# Reshaping a minibinder against an actinomycete nucleic acid-binding protein

The surface this binder covers is built from helices, strands and loops of a nucleic acid-binding protein from Actinomycetes. It is rich in aromatic and aliphatic side chains, with an arginine and a lysine adding positive charge. A 65-residue minibinder lays two helices across it.

Target sequence: MYLIDTNVLIDAKNRHYAFDIVPAFWDWLKQGHKAGKVFTVEKVAEEILGTADELAAWLRKLPPAFRLTPHPKDTASLTALSKWASSGHYTSAAVSTFLSSADYFLVAQACSHHCVVVTHETADPASKRRVKIPDACAALKVVP

Starting binder sequence: MSEEEKRELFKALAEALKSGKIKKIEMDGKVYTVSPDDKAQPAITLLRSINFLERKPEEFKKLLN

Backbone model:
């Protein structure tokens, strides 16, 4: 199973690769979901659905199950990730930004659902000012 | 490289993945397996390739050789 980051879908739309040029690509994502392999999380979807553009329209046509909603089973992963982020490596501002972001839910839910995270971010374990998705994934043993 | 050239390279990779001839692809030192039996792998591979195309378009072009 794959969980897709907001920025990956936004990058695909903003470069006009799929809707105008490769319409089959967006159908492949839908087919991956129908096969039980491709999802996103509700927090990621909210960032997209707040727009009135073509990507939001495409996302609304997918079944609600495409967006993983928060569930009590996610609590252990959310708690572990929060404790890891707050362990002292990162600045208070970086921790606050991460815990209020879709990235926090994306990584935690990937852990509880045993998913691979699809992201364009690259790891930066030395950074104290920004929690990067691959570094958060490594902390929870989630494959990015 | 122009935006139009990048779009054509992206289309070419999509067609190569659709044909099922690509079994493995390397981007940024990572190797990804593409199985024709996994409906998600071609789409996920294309998603991963977007950032690679933007950062390293000449290396992306080599994927199509």
């Amino acid at each position: 199973m794959y969980l897709i980051d907001t920025n990956v879908l936004i990058d695909a739309k903003n470069r006009h690769y799929a809707f105008d040029i490769v319409p089959a690509f967006w159908d492949w994502l839908k087919q991956g979901h129908k096969a039980g392999k491709v999802f996103t999380v509700e927090k990621v979807a909210e960032e997209i659905l707040g727009t009135a553009d073509e990507l939001a329209a495409w996302l609304r046509k997918l079944p609600p199950a495409f967006r993983l909603t928060p569930h009590p089973k996610d609590t252990a992963s959310l708690t572990a990730l929060s404790k890891w982020a707050s362990s002292g490596h990162y600045t208070s501002a970086a921790v606050s930004t991460f815990l209020s972001s879709a990235d926090y839910f994306l990584v935690a839910q990937a852990c509880s659902h045993h998913c691979v995270v699809v992201t364009h971010e690259t790891a930066d374990p030395a950074s104290k000012r920004r929690v990067k998705i691959p570094d958060a994934c490594a902390a929870l043993k989630v494959v990015p | 490289m122009s935006e139009e050239e990048k779009r054509e390279l992206f289309k070419a990779l999509a067609e190569a993945l659709k044909s099922g001839k690509i079994k493995k692809i390397e981007m940024d030192g990572k190797v990804y397996t593409v199985s024709p039996d996994d409906k998600a792998q071609p789409a996920i591979t294309l998603l991963r390739s977007i950032n690679f195309l933007e950062r390293k378009p000449e290396e992306f072009k080599k994927l199509l050789n």

At the start, the binder's first helix lies against target Y17, I21, V22 and W28. Its second helix shares Y17 and W28, covers target residues such as I4, V8, F25 and V118, and reaches R15, K37 and H120.

All structures and binding effects here, however plausible, are computed and have not been measured. Each step alters the working design, meaning the best one so far, and is compared with it.

## Step 1: D38→Q

D38→Q likely makes a far better binder than the starting design. In a binder loop, D38 only grazes target Y2 and K37, and Q38 makes no lasting contact, so local contacts do not explain the gain.

The first helix does change partners. Binder E3 gains a salt bridge to target R15, while binder R7 leaves Y17 and I21 to rest against R15. Binder K6 approaches the like charge of R15, and F10 loses target V22. Q38 is carried forward.

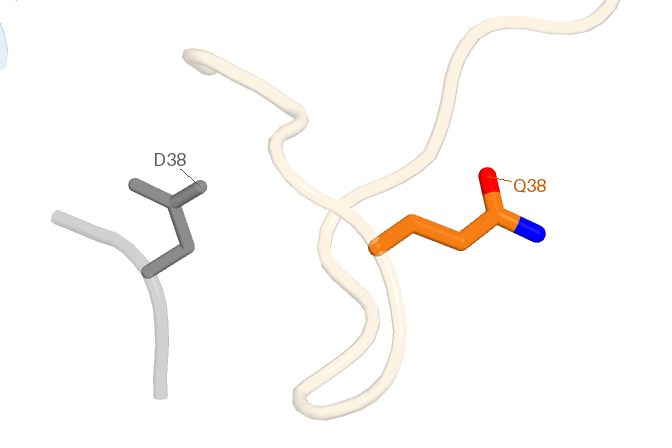
D38→Q with the old binder laid onto the new pose, the old side chain gray and the new one orange; target residues, blue in close-ups, are too distant to appear here. The close-ups each come from a single predicted structure, whose polar contacts are dashed; a bond that most other predictions lack is treated as absent in the text.

## Step 2: F10→W

When F10→W is introduced, the predicted complex is far weaker. F10, in the binder's first helix, rests against target H16 and Y17, whereas the variant cannot be placed reliably on the target. The larger ring may be hard to accommodate in this particular sequence. The working design is unchanged.

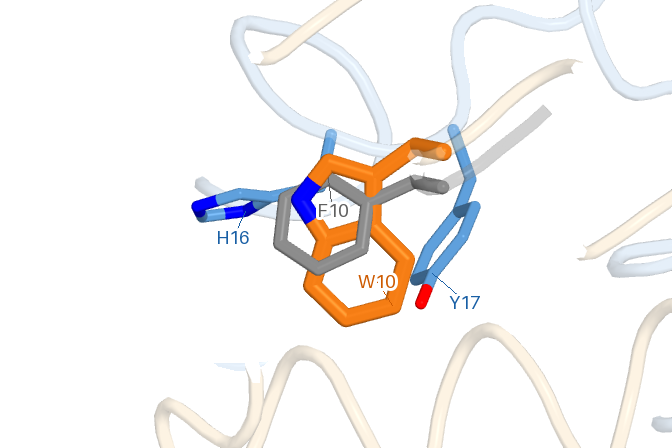
F10→W laid onto the earlier design's pose, beside target H16 and Y17.

## Step 3: F10→W and T45→I

Against the target, the variant with F10→W and T45→I is predicted to perform better than the working design. Binder W10 meets target H16 and Y17, as F10 does, and position 45 in the second helix has no lasting target contact before or after. Binder K39 gains target A35, while binder R7 loses R15 and A43 loses F25.

Only T45→I separates this variant from that of step 2, so isoleucine evidently makes the tryptophan acceptable, perhaps by improving the binder's internal packing. Its effect alone is untested. Both replacements are carried forward.

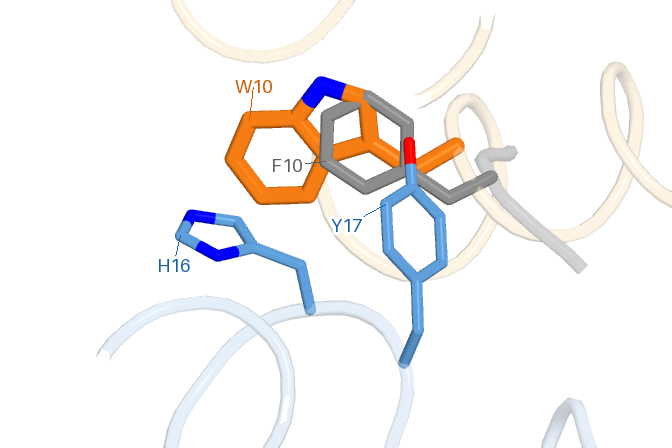
F10→W beside target H16 and Y17.

## Step 4: L17→Q

Judged against the working design, the L17→Q variant's modelled hold is far looser. L17, in the binder's first helix, lies against target W28, and with glutamine no dependable binding arrangement emerges. A polar amide probably covers the broad indole ring less well than leucine, since burying it costs hydrogen bonds to water. L17 stays.

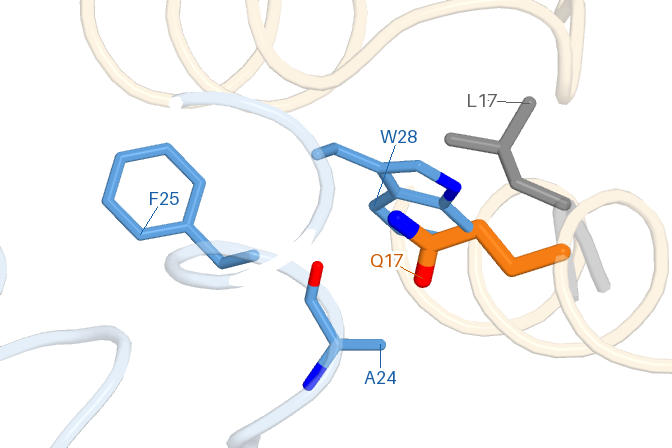
L17→Q laid onto the earlier design's pose, with target A24, F25 and W28.

## Step 5: L46→E

In the predictions, L46→E appears to compromise binding severely. From the second helix, binder L46 nestles among target Y17, F25 and W28, and its backbone hydrogen-bonds to Y17. The glutamate variant has no well-defined position on the target. The likely cause is the cost of burying a charge among aromatic rings with no countercharge. L46 stays.

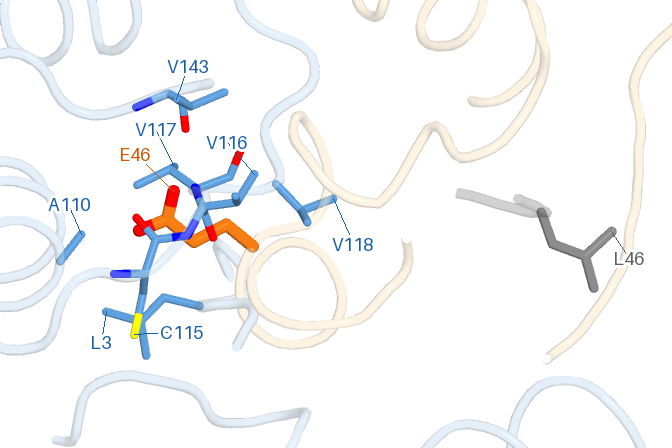
L46→E laid onto the earlier design's pose, with target residues including L3, C115, V116, V117 and V118.

## Step 6: A40→D

With A40→D, the predicted grip on the target tightens. Binder position 40, at the start of the second helix, touches target K37 as either alanine or aspartate, while neighbouring K39 loses target A35.

An acid may suit the nearby lysine, although no salt bridge is seen. Aspartate also often stabilizes the first turn of a helix, so either effect could contribute. D40 joins the working design.

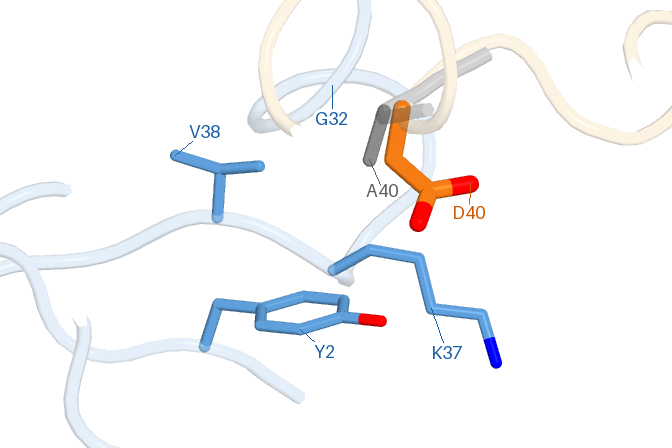
A40→D with target Y2, G32, K37 and V38.

## Step 7: R48→F

R48→F likely gives a far poorer binder than the working design. R48, in the binder's second helix, only brushes target V116, V117, V118, T119 and P144, and the variant's placement is uncertain. Such light contacts do not explain so large a loss. A flexible, charged side chain may suit this edge of the interface better than a rigid ring. R48 is kept.

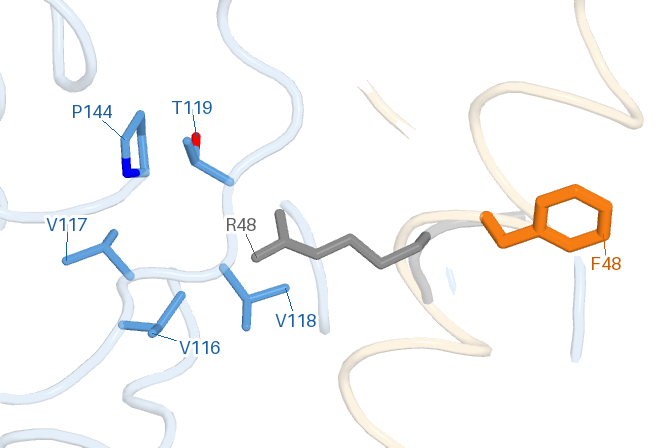
R48→F near target V116, V117, V118, T119 and P144.

## Step 8: W10→F and K18→E

When W10→F and K18→E are introduced into the first helix, the computed complex is weaker. Binder position 10 still meets target H16 and Y17, and position 18 still meets W28. The losses lie elsewhere: binder K11 leaves target I21, and binder E54 loses its salt bridge to R15. Neither replacement can be blamed alone, and neither is kept.

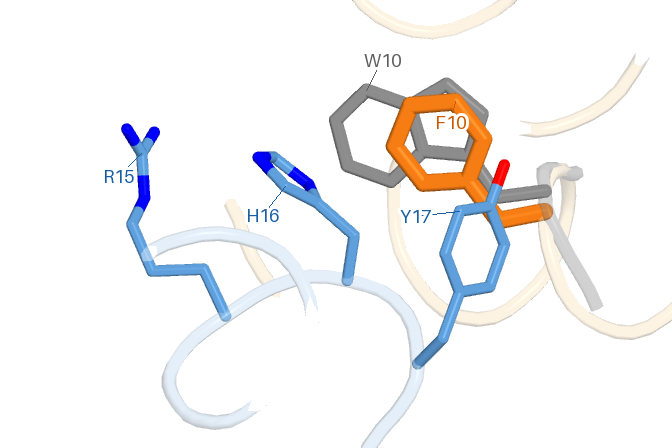
W10→F with target R15, H16 and Y17.

## Step 9: W10→M

The W10→M variant is predicted to perform far worse against the target than the working design. Binder W10 spans target H16 and Y17, but methionine reaches only Y17. New contacts from binder R7 to target R15 and from binder L47 to target I4 do not compensate. A flat ring probably covers this patch in a way that a slender chain cannot. W10 stays.

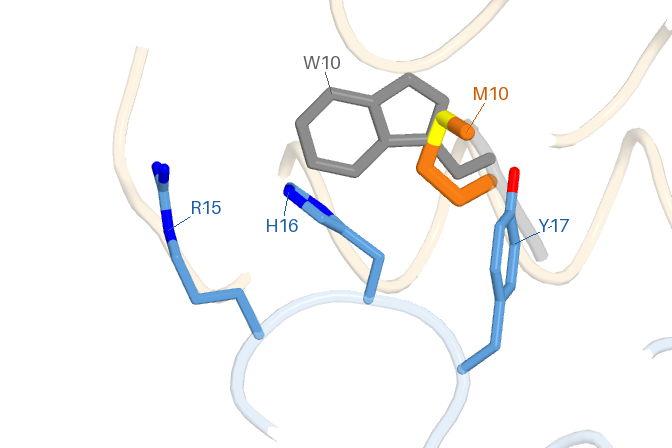
W10→M with target R15, H16 and Y17.

## Step 10: E3→Y

Compared with the working design, the E3→Y variant's expected hold is neither firmer nor looser. Early in the first helix, binder E3 forms a salt bridge with target R15. Tyrosine instead leans on R15 and hydrogen-bonds to its backbone.

Binder E54 also loses its salt bridge to R15, but binder K6 no longer sits near that like charge. These gains and losses plausibly cancel. The working design keeps E3.

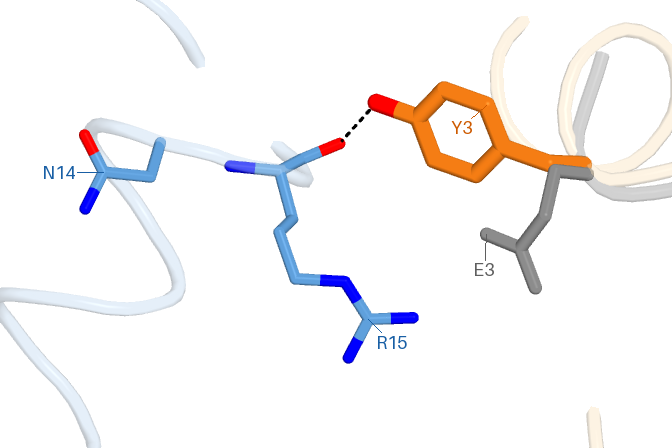
E3→Y beside target N14 and R15.

## Step 11: N51→L

As modelled, N51→L appears to compromise binding. N51, in the binder's second helix, touches target H120 and hydrogen-bonds to its backbone. Leucine keeps the touch but cannot make the bond, and a new contact between binder L47 and target I4 does not offset the change. The lost hydrogen bond is the likeliest explanation. N51 stays.

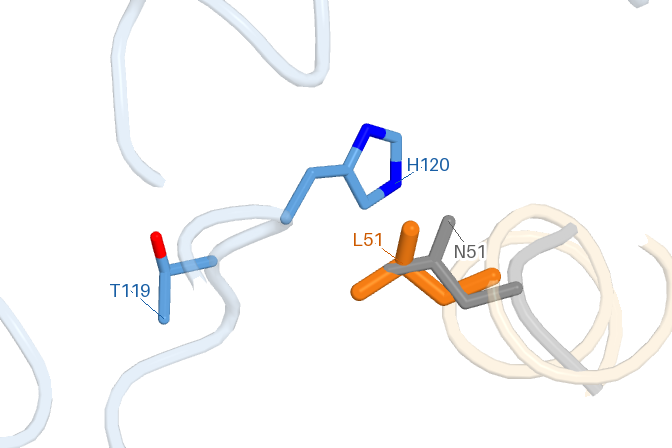
N51→L beside target T119 and H120.

## Step 12: L17→M and A43→K

With L17→M and A43→K, the predicted grip loosens greatly. Binder L17 in the first helix and A43 in the second both contact target W28, and A43 also meets L29. The variant settles into no reliable arrangement.

A long, charged lysine may fit badly where alanine sits against nonpolar residues, but the methionine could also contribute. Both replacements are dropped.

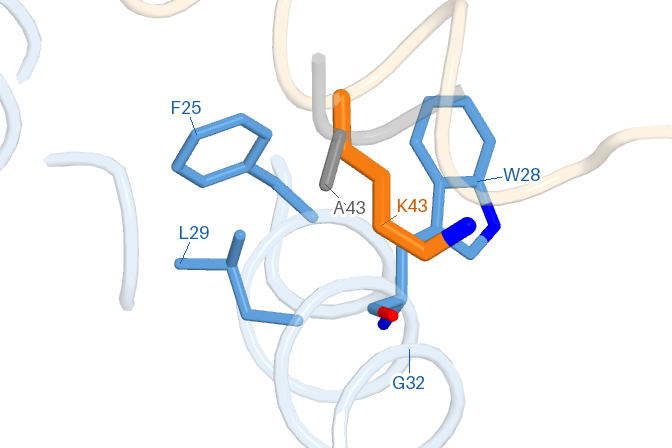
A43→K with target F25, W28, L29 and G32.

## Step 13: A14→L and K18→I

Together, A14→L and K18→I likely make a far poorer binder. In the first helix, A14 only skims target V22 and W28, whereas L14 rests against W28. Binder I18 keeps the lysine's contact with W28.

Elsewhere, binder E3 loses its salt bridge to target R15, K6 moves away from R15, and W10 loses target H16. Binder L47 and I50 gain target I4 and D11 respectively, and binder K30 hydrogen-bonds to the backbone of target P144. Extra bulk near W28 may shift the binder, though the two replacements cannot be separated. Neither is kept.

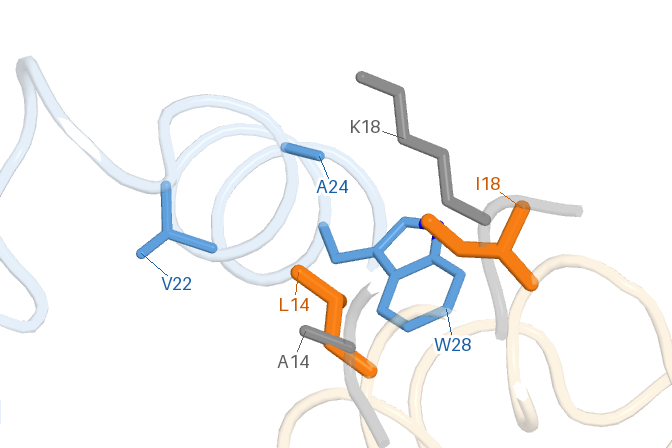
A14→L and K18→I with target V22, A24 and W28.

## Step 14: R48→Y

When R48→Y is introduced, the modelled complex is far weaker. Binder R48 has only glancing contact with target V116 through T119 and P144, and the tyrosine variant cannot be positioned with confidence. Adding a hydroxyl does not rescue the ring tried in step 7, which suggests that shape or lost charge is the difficulty. R48 stays.

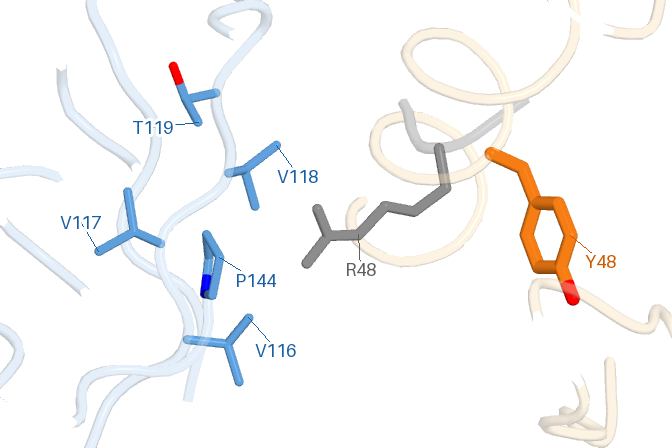
R48→Y near target V116, V117, V118, T119 and P144.

## Step 15: L47→D

Against the target, the L47→D variant is expected to perform worse than the working design. From the second helix, binder L47 fits against target V8, F25 and V118, with its backbone hydrogen-bonded to H120. Aspartate retains V118 and hydrogen-bonds to H120, but gives up V8 and F25.

Binder A43 picks up F25, while I50 and N51 lose their contacts with target H120, including N51's hydrogen bond. The acid seems both to cover the nonpolar patch poorly and to disturb its neighbours. L47 stays.

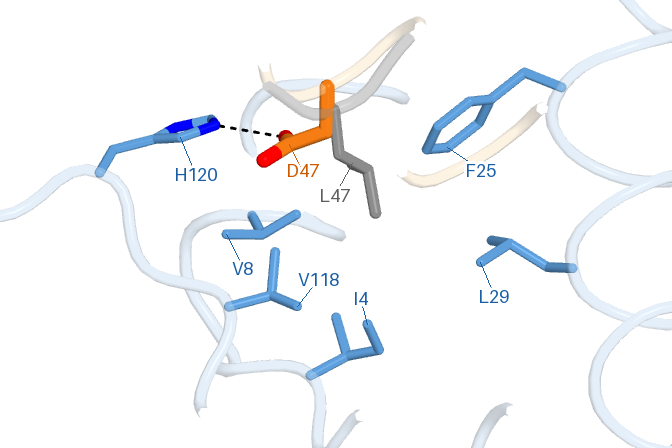
L47→D with target I4, V8, F25, L29, V118 and H120.

## Step 16: D40→N and R48→W

In the predictions, combining D40→N with R48→W appears to compromise binding badly. In the working design's second helix, D40 touches target K37 and R48 skirts the stretch around V118. The variant yields no trustworthy set of contacts.

The result echoes the other aromatic replacements at position 48, but removing the charge at position 40 may add to the loss. Neither is carried forward.

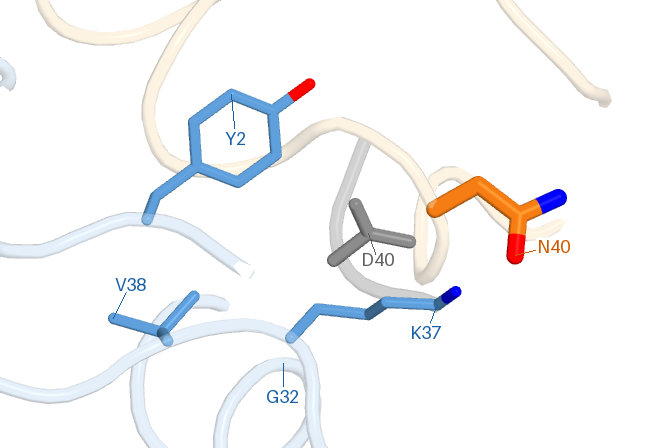
D40→N with target Y2, G32, K37 and V38.

## Step 17: P42→N

The P42→N variant's computed grip loosens sharply. Near the start of the binder's second helix, both proline and asparagine contact target W28. Binder K39 even gains W28, and L47 gains target I4, so the contacts do not account for the loss. Proline's rigid, nonpolar ring may both shape the start of the helix and suit the indole better. P42 stays.

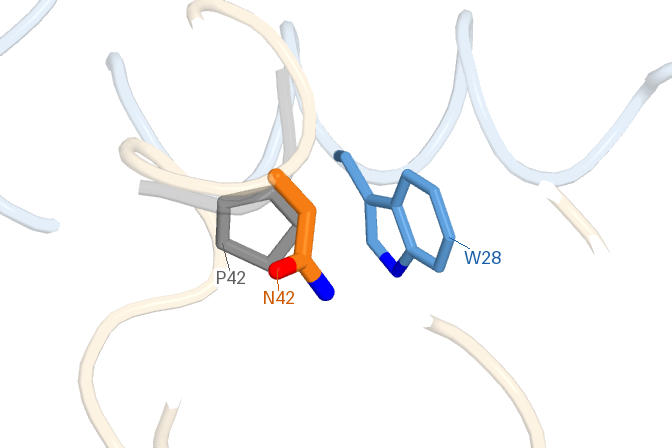
P42→N beside target W28.

## The resulting design

The best design overall is that of step 6, carrying F10→W, D38→Q, A40→D and T45→I. It is predicted to bind far better than the start, and its interface is modelled with confidence.

Final binder sequence: MSEEEKRELWKALAEALKSGKIKKIEMDGKVYTVSPDQKDQPAIILLRSINFLERKPEEFKKLLN

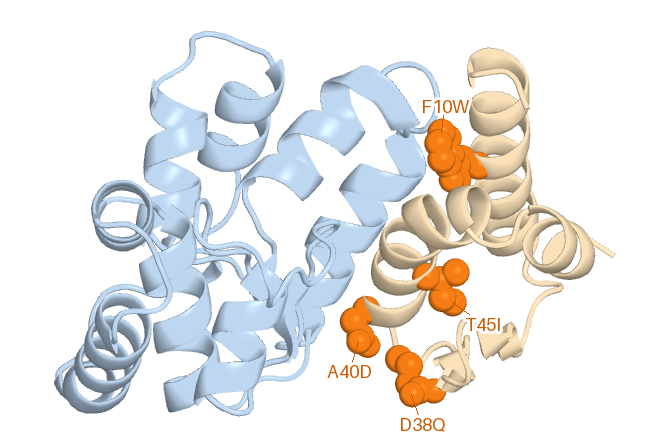
The whole final complex, with the target pale blue, the binder pale orange and side chains that differ from the start as orange spheres.

## What this target wants from a binder

The predictions favor a nonpolar centre: binder L17 and P42 against target W28, L46 among Y17, F25 and W28, and L47 against V8, F25 and V118. Small side chains at binder positions 14 and 43 also look prudent, although each was changed only alongside another position. Position 10 does best with an aromatic ring over target H16 and Y17, with tryptophan favored only in the company of I45.

Around that centre, the predictions favor polar side chains: binder N51 bonded to the backbone of target H120, D40 beside K37, and glutamine over aspartate at loop position 38. Binder E3 and E54 pair with target R15, though tyrosine serves about equally at position 3.

The changes to avoid, as modelled, are polar or charged side chains in the nonpolar centre, methionine at binder position 10, leucine at 51, and aromatic rings in place of R48. Positions 38, 45 and 48 deserve particular care, since they sway predicted binding with little or no direct contact.